Reshaping a nanobody against a pyridoxamine 5'-phosphate oxidase family protein

The target is a pyridoxamine 5'-phosphate oxidase family protein from Leptotrichiaceae: MDITNNFLEIMEKTTDMAIASSDSSNQPNVRIVRFYYNSDEKILYFLTLKNSQKTVEFEQNNKVAFTTIPIDGLKHIKAKGIIRKSQKSVQDLKNKFIEKIPEVKKNIDEGENFMELYEVSFTKATVTLDVKNTKEFEIL

The starting nanobody, numbered sequentially along its chain, is: EVQLVESGGGLVQAGESLRLSCAASGSIANAEEVGWYRQPPGKQREGVAAIMLDNYELYAESVKGRFAISKANAKNTVYLQMNSLRPEDTAVYYCKVSKYGVDYWGQGTQVTVSS

Computed backbone of the complex, before any changes:
């Protein structure tokens, strides 16, 4: 009965997601990124290398879709959303990423000058708990 | 195992240029990253410029447009051209090569920029 709790639990426990974008010719591309979801702001954050192919796509077309990598069997979240380059710095969020994903500490500490921070906002998500339990969840 | 030796550091005045070189004891052609990091006085080491496996280049925002990274695979050497130097560029500059998930670092070369 706690679809909100299920959503939040999956977003907290899952460290990786596949995020899809499209270039200016509508060609979709997808990659795996590590993410942090802030439930108070309702914003999903991820770090990526500056000036990579994916960042060019995000600047050209801000519509994205993602799926978290399944945990505990088939549990995952899917959503469609809008991506933007964050006005926050990597320094502003790095402690949150490290708390969630301790193994990225060295990469962030030494490499943050090569990284930039992106935000994904979305209004609806699909919560899958198992083969027979998939529900749509509205982000308020 | 790859050994890295930096050279080309020194004392220069603001606005001048320096070119750093990093000689590797082994091939850098298939490295996941070849790059330059720096450690300013009293601060943590930070990324300056890198060439990734697919040959795209990364630059810290503070050096973009002033610094240029390059490599010569036949010489197993990576370079950093530093133009329009500023006092805040003062640091020990380290060469890094990442190969097969292993990071190799040089001993560093000092760059000091006076005003």
């Amino acid at each position: 009965m706690d679809i909100t709790n299920n959503f939040l639990e999956i977003m907290e426990k899952t460290t990786d997601m596949a995020i899809a974008s499209s270039d200016s010719s509508n060609q979709p591309n997808v990659r795996i990124v590590r993410f942090y979801y802030n439930s108070d702001e309702k914003i999903l954050y991820f770090l990526t290398l500056k000036n990579s192919q994916k960042t060019v796509e995000f600047e050209q077309n801000n519509k994205v879709a993602f799926t978290t990598i399944p945990i505990d069997g088939l549990k995952h979240i899917k959503a469609k959303g809008i991506i933007r380059k964050s006005q926050k710095s990597v320094q502003d969020l790095k402690n949150k990423f490290i708390e969630k994903i301790p193994e990225v500490k060295k990469n962030i500490d030494e490499g943050e000058n090569f990284m930039e921070l992106y935000e994904v906002s979305f209004t609806k998500a699909t919560v899958t708990l198992d083969v027979k339990n998939t529900k749509e969840f509205e982000i308020l | 195992e790859v050994q890295l030796v930096e050279s080309g550091g020194g004392l220069v005045q603001a606005g001048e240029s320096l070119r750093l070189s990093c000689a590797a004891s082994g091939s850098i052609a298939n490295a996941e990253e070849v790059g330059w990091y720096r450690q300013p006085p009293g601060k943590q080491r930070e990324g300056v410029a890198a060439i990734m496996l697919d040959n795209y280049e990364l630059y810290a925002e503070s050096v973009k447009g002033r610094f240029a990274i390059s490599k010569a695979n036949a010489k197993n050497t990576v370079y950093l051209q530093m133009n329009s130097l500023r006092p805040e560029d003062t640091a020990v500059y380290y060469c890094k090569v990442s190969k097969y998930g292993v990071d190799y670092w040089g001993q560093g070369t000092q760059v000091t920029v006076s005003s």

All structures and effects here come from comparing computed models, not from measurement.

With D54Q in the nanobody's CDR2, the modelled complex seems far more loosely bound. D54 has no steady contact with the target, yet the variant cannot be placed with confidence, so the contacts offer no explanation. The starting design remains the parent.

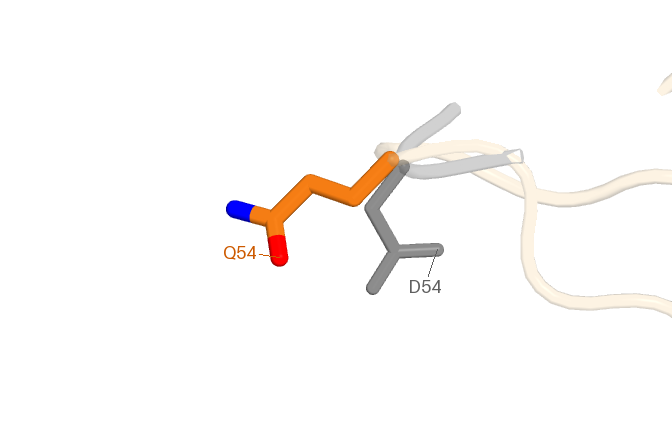
D54Q laid onto the parent's pose, with the old side chain gray and the new one orange; target residues, blue in these close-ups, are too distant to appear. The close-ups each come from a single predicted structure, whose polar contacts are dashed; the text follows the consensus of the predictions, so the two can differ.

The L53A and Y56R pair, also in CDR2, is predicted to boost affinity. Position 53 makes no steady contact either way. Y56 rests against target S52, whereas arginine reaches both N51 and S52 and hydrogen bonds to the target's K50 backbone. Nanobody E61 also gains a salt bridge to K50. A long hydrogen-bond donor plausibly suits this polar loop, though the two substitutions are not separated. Both enter the parent.

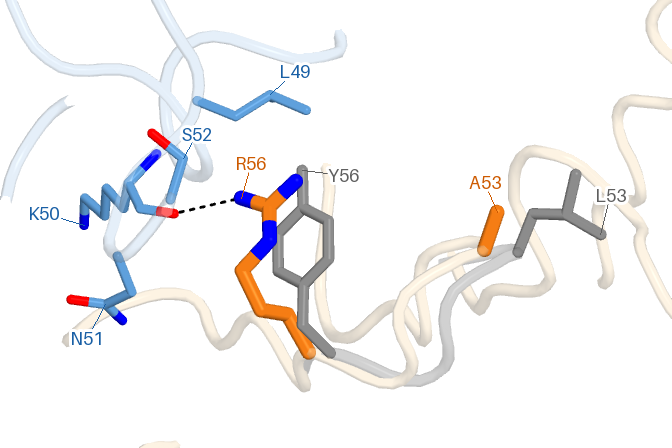
Y56R and L53A beside target L49, K50, N51 and S52.

Here is the call for R56L with E57G: predicted binding is down. Leucine still lies against target N51 and S52 but cannot donate the hydrogen bond to K50. Glycine gives up E57's glancing contact with target N51 and may loosen the backbone. Either could matter, and neither is kept.

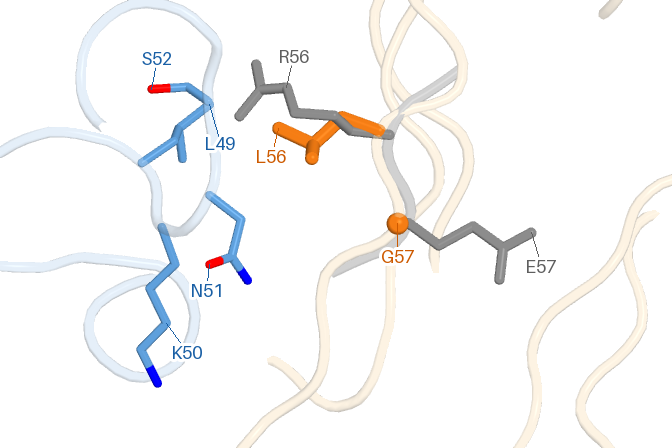
R56L and E57G near target L49, K50, N51 and S52.

With R56I and the CDR3 substitution K99L, the predicted complex seems much weaker. Isoleucine lacks the group that bonds to the target's K50 backbone, while K99 has no steady contact to lose. No reliable pose emerges, and I cannot apportion the effect.

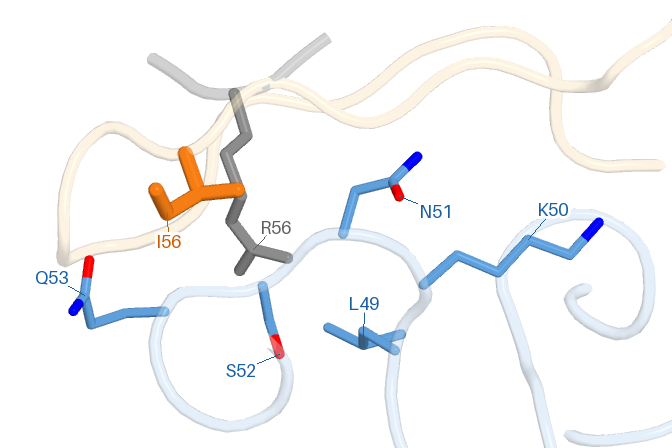
R56I beside the target stretch from L49 to Q53.

The L58Y and Y59H pair in CDR2 is expected to compromise affinity severely. L58 sits against target K50 and F114, and Y59 only brushes those two and N113. The variant has no dependable pose. Tyrosine may be too bulky for the leucine's place, but the histidine could also contribute.

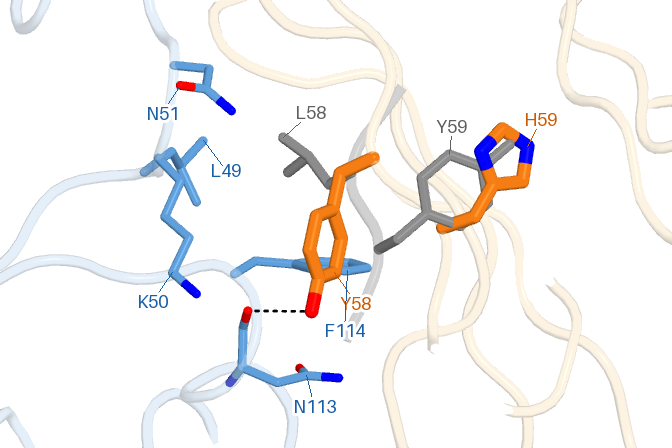
L58Y and Y59H with target L49, K50, N51, N113 and F114.

For Y59R alone, the call is that predicted binding is sharply down. A ring at the margin of the interface becomes a flexible cation, and the model no longer settles on a pose. Tyrosine's faint contacts hardly account for so large a drop. The parent is unchanged.

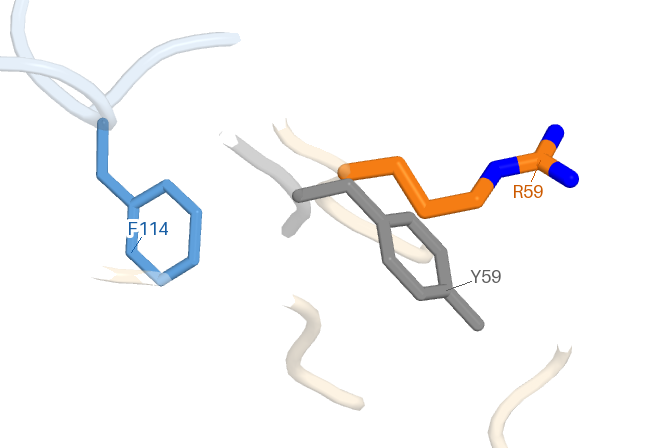
Y59R next to target F114.

With D54Q and Y59R together, the modelled complex seems more tightly bound, although each fared very badly alone on its earlier background. Q54 only grazes target Q53 and V56, and R59 only grazes F114. The larger changes are around them: nanobody M52 now meets target N51, and nanobody A53 forms a backbone-to-backbone hydrogen bond with N51 while resting on S52.

In exchange, nanobody Y37 and G47 lose their contacts with target E110. R56 gives up its bond to K50 and now lies against target N51 and V56, with a salt bridge to target E59. I read this as CDR2 reseating on the target loop, and both substitutions go forward.

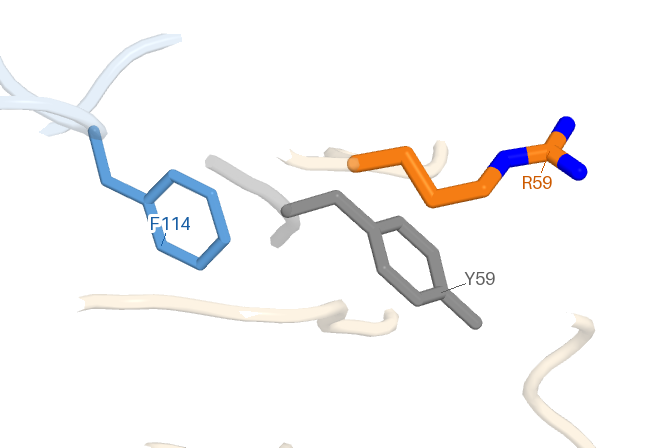
Y59R and the neighboring target residue F114.

The V102E substitution in CDR3 is predicted to cut affinity heavily. Neither side chain touches the target steadily, so the effect looks indirect. Nanobody M52 comes away from target L49 and N51, and R45 stops packing against target E110. G47 regains its backbone bond to E110 and R56 returns to target S52, apparently without compensating. Valine stays.

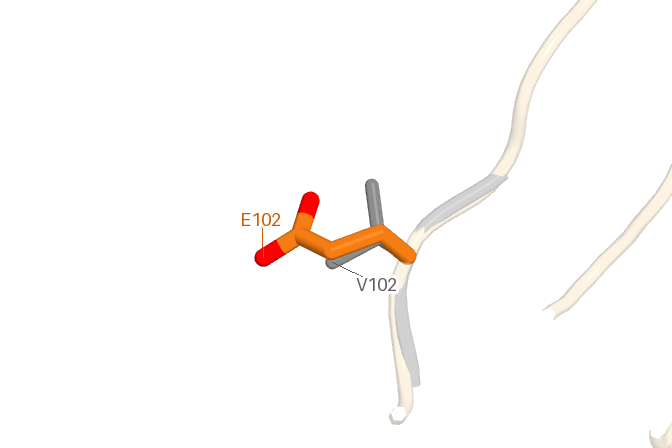
V102E with the old binder laid onto the new pose and no target residue near enough to draw.

The call for R56S with L58F is that predicted binding falls steeply. Serine is probably too short to replace arginine's packing or reach target E59, and it has no charge for a salt bridge. Phenylalanine puts a rigid ring where leucine fits against target K50, N51 and F114. There is no trustworthy pose to tell these effects apart.

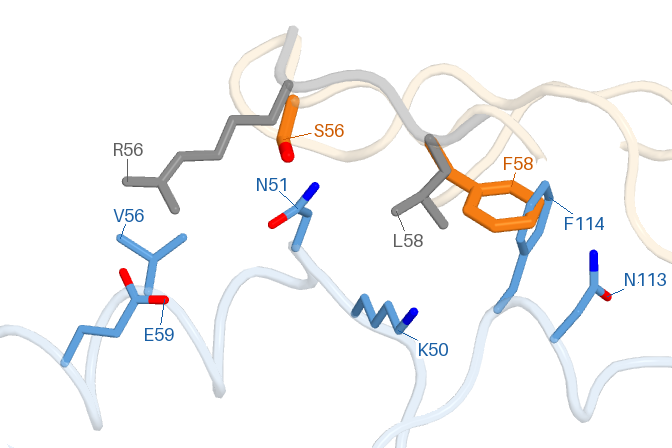
L58F and R56S laid onto the parent's pose, with target K50, N51, V56, E59, N113 and F114.

With L58A, the modelled complex seems much more loosely bound. Alanine keeps the contact with target F114 but no longer reaches K50 or N51. Nanobody M52 and A53 also lose their hold on target N51 and S52, including the backbone hydrogen bond. Some contacts appear around target E110, N113 and F114, but leucine seems needed to bridge that side of the site and the loop. It is retained.

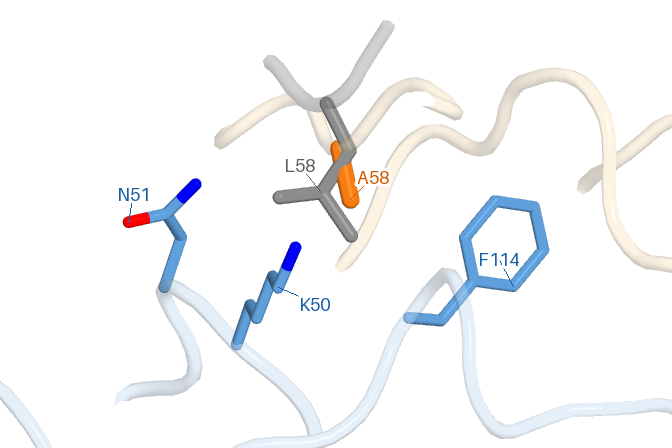
L58A with target K50, N51 and F114.

The R56Y reversion is expected to compromise affinity badly. Tyrosine cannot reproduce the salt bridge to target E59, and no convincing pose is found. The starting design accommodated this same residue, so the preference probably depends on how CDR2 now sits.

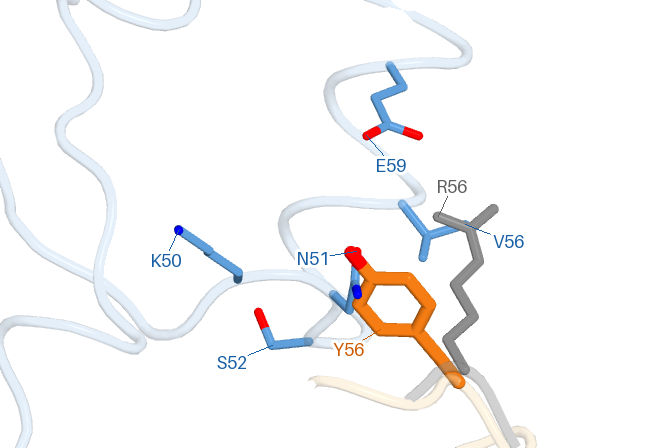
R56Y laid onto the parent's pose, with target K50, N51, S52, V56 and E59.

Here is the call for D103S in CDR3: predicted binding is up. Neither aspartate nor serine contacts the target steadily, but the framework adjusts. Nanobody Y37 now packs against target E110 and G111, and Q44 against target D109. R45 loses its salt bridge to E110, along with an unfavorable approach to target K106. Removing a negative charge may help against this acidic patch, though that is inference. S103 joins the parent.

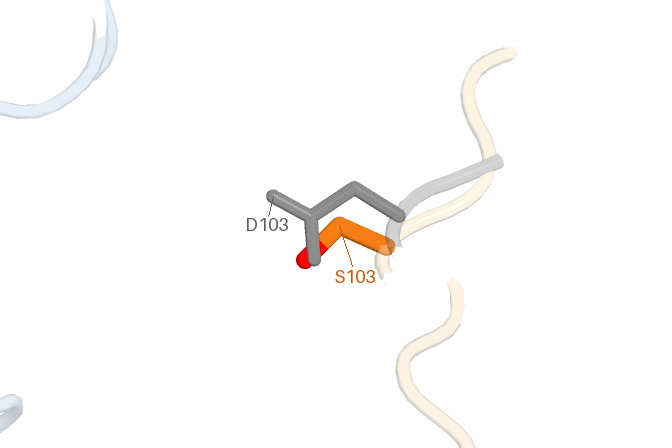
D103S, with no target residue close enough to be shown.

With L58F on its own, the predicted complex seems far weaker. Leucine's packing against target K50, N51 and F114 gives way to an uncertain pose. Here the ring alone is enough to do the damage, presumably because it is too large or too flat for the space.

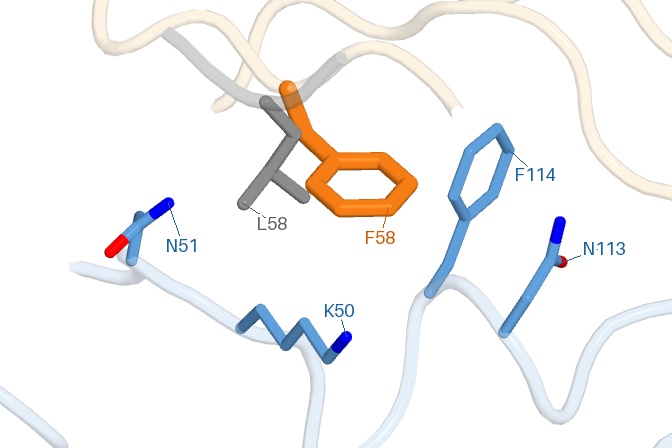
L58F among target K50, N51, N113 and F114.

The L58K substitution is predicted to reduce affinity greatly, again without a credible pose. Lysine would replace a branched hydrocarbon with a positive charge beside target K50 and the F114 ring, which is likely to be costly. Leucine stays.

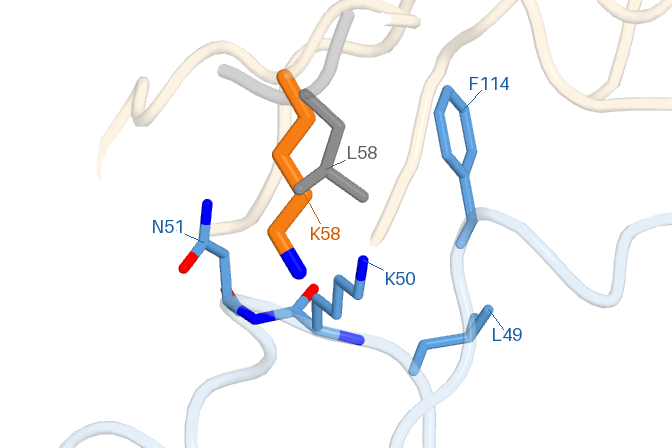
L58K laid onto the parent's pose, with target L49, K50, N51 and F114.

For E57I with L58V, predicted binding is far down. Isoleucine preserves position 57's hydrogen bond to target N51, as one might expect of a bond made by the backbone. The shorter valine touches target K50 and F114 but misses N51, and the pose shifts. Nanobody M52 leaves target N51 and Y37 leaves target G111, while R45 and G47 recover polar bonds to target E110. The resemblance to L58A points toward valine, although it is not isolated. Neither substitution is kept.

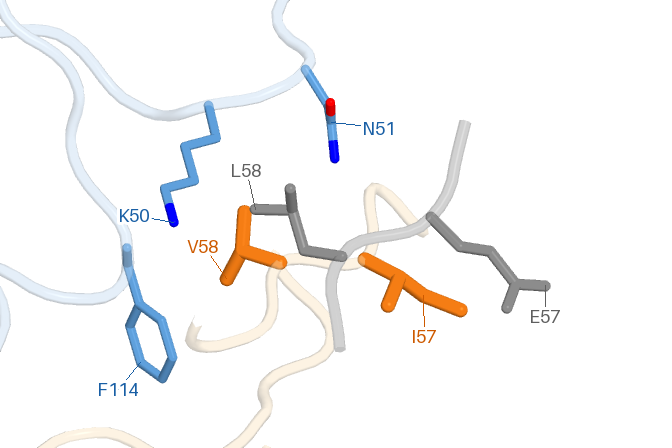
L58V and E57I with target K50, N51 and F114.

The best design carries L53A, D54Q, Y56R, Y59R and D103S. It has a confidently modelled interface and is predicted to bind far better than the start.

Its sequence is: EVQLVESGGGLVQAGESLRLSCAASGSIANAEEVGWYRQPPGKQREGVAAIMAQNRELRAESVKGRFAISKANAKNTVYLQMNSLRPEDTAVYYCKVSKYGVSYWGQGTQVTVSS

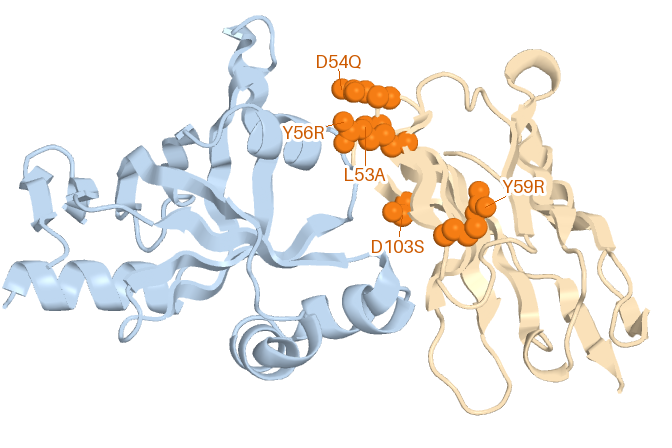
The final complex, with the target pale blue, the nanobody pale orange and the side chains that differ from the start as orange spheres.

The predictions favor a binder that holds two parts of this target at once: the K50–S52 loop with its flanking residues, and the stretch from D109 to F114. On the loop, target N51 is central, hydrogen bonding to the backbone of nanobody A53 and E57 and packing against M52, R56 and L58. On the other side, nanobody Y37, A50 and L58 cover target F114, and the G47 backbone bonds to target N113. Framework residues Y37, Q44, R45 and W105 lie along target D109–G111.

Position 58 links the two and favors a medium-sized hydrophobe, specifically leucine; every smaller, aromatic or charged replacement fares much worse. Position 56 favors arginine, long and able to make polar contacts, while Q54 and R59 are supported only as a pair. In CDR3, the models prefer V102 and S103 to acidic residues. Above all, they disfavor changes that loosen the grip on target N51, even when polar bonds to E110 are gained in return.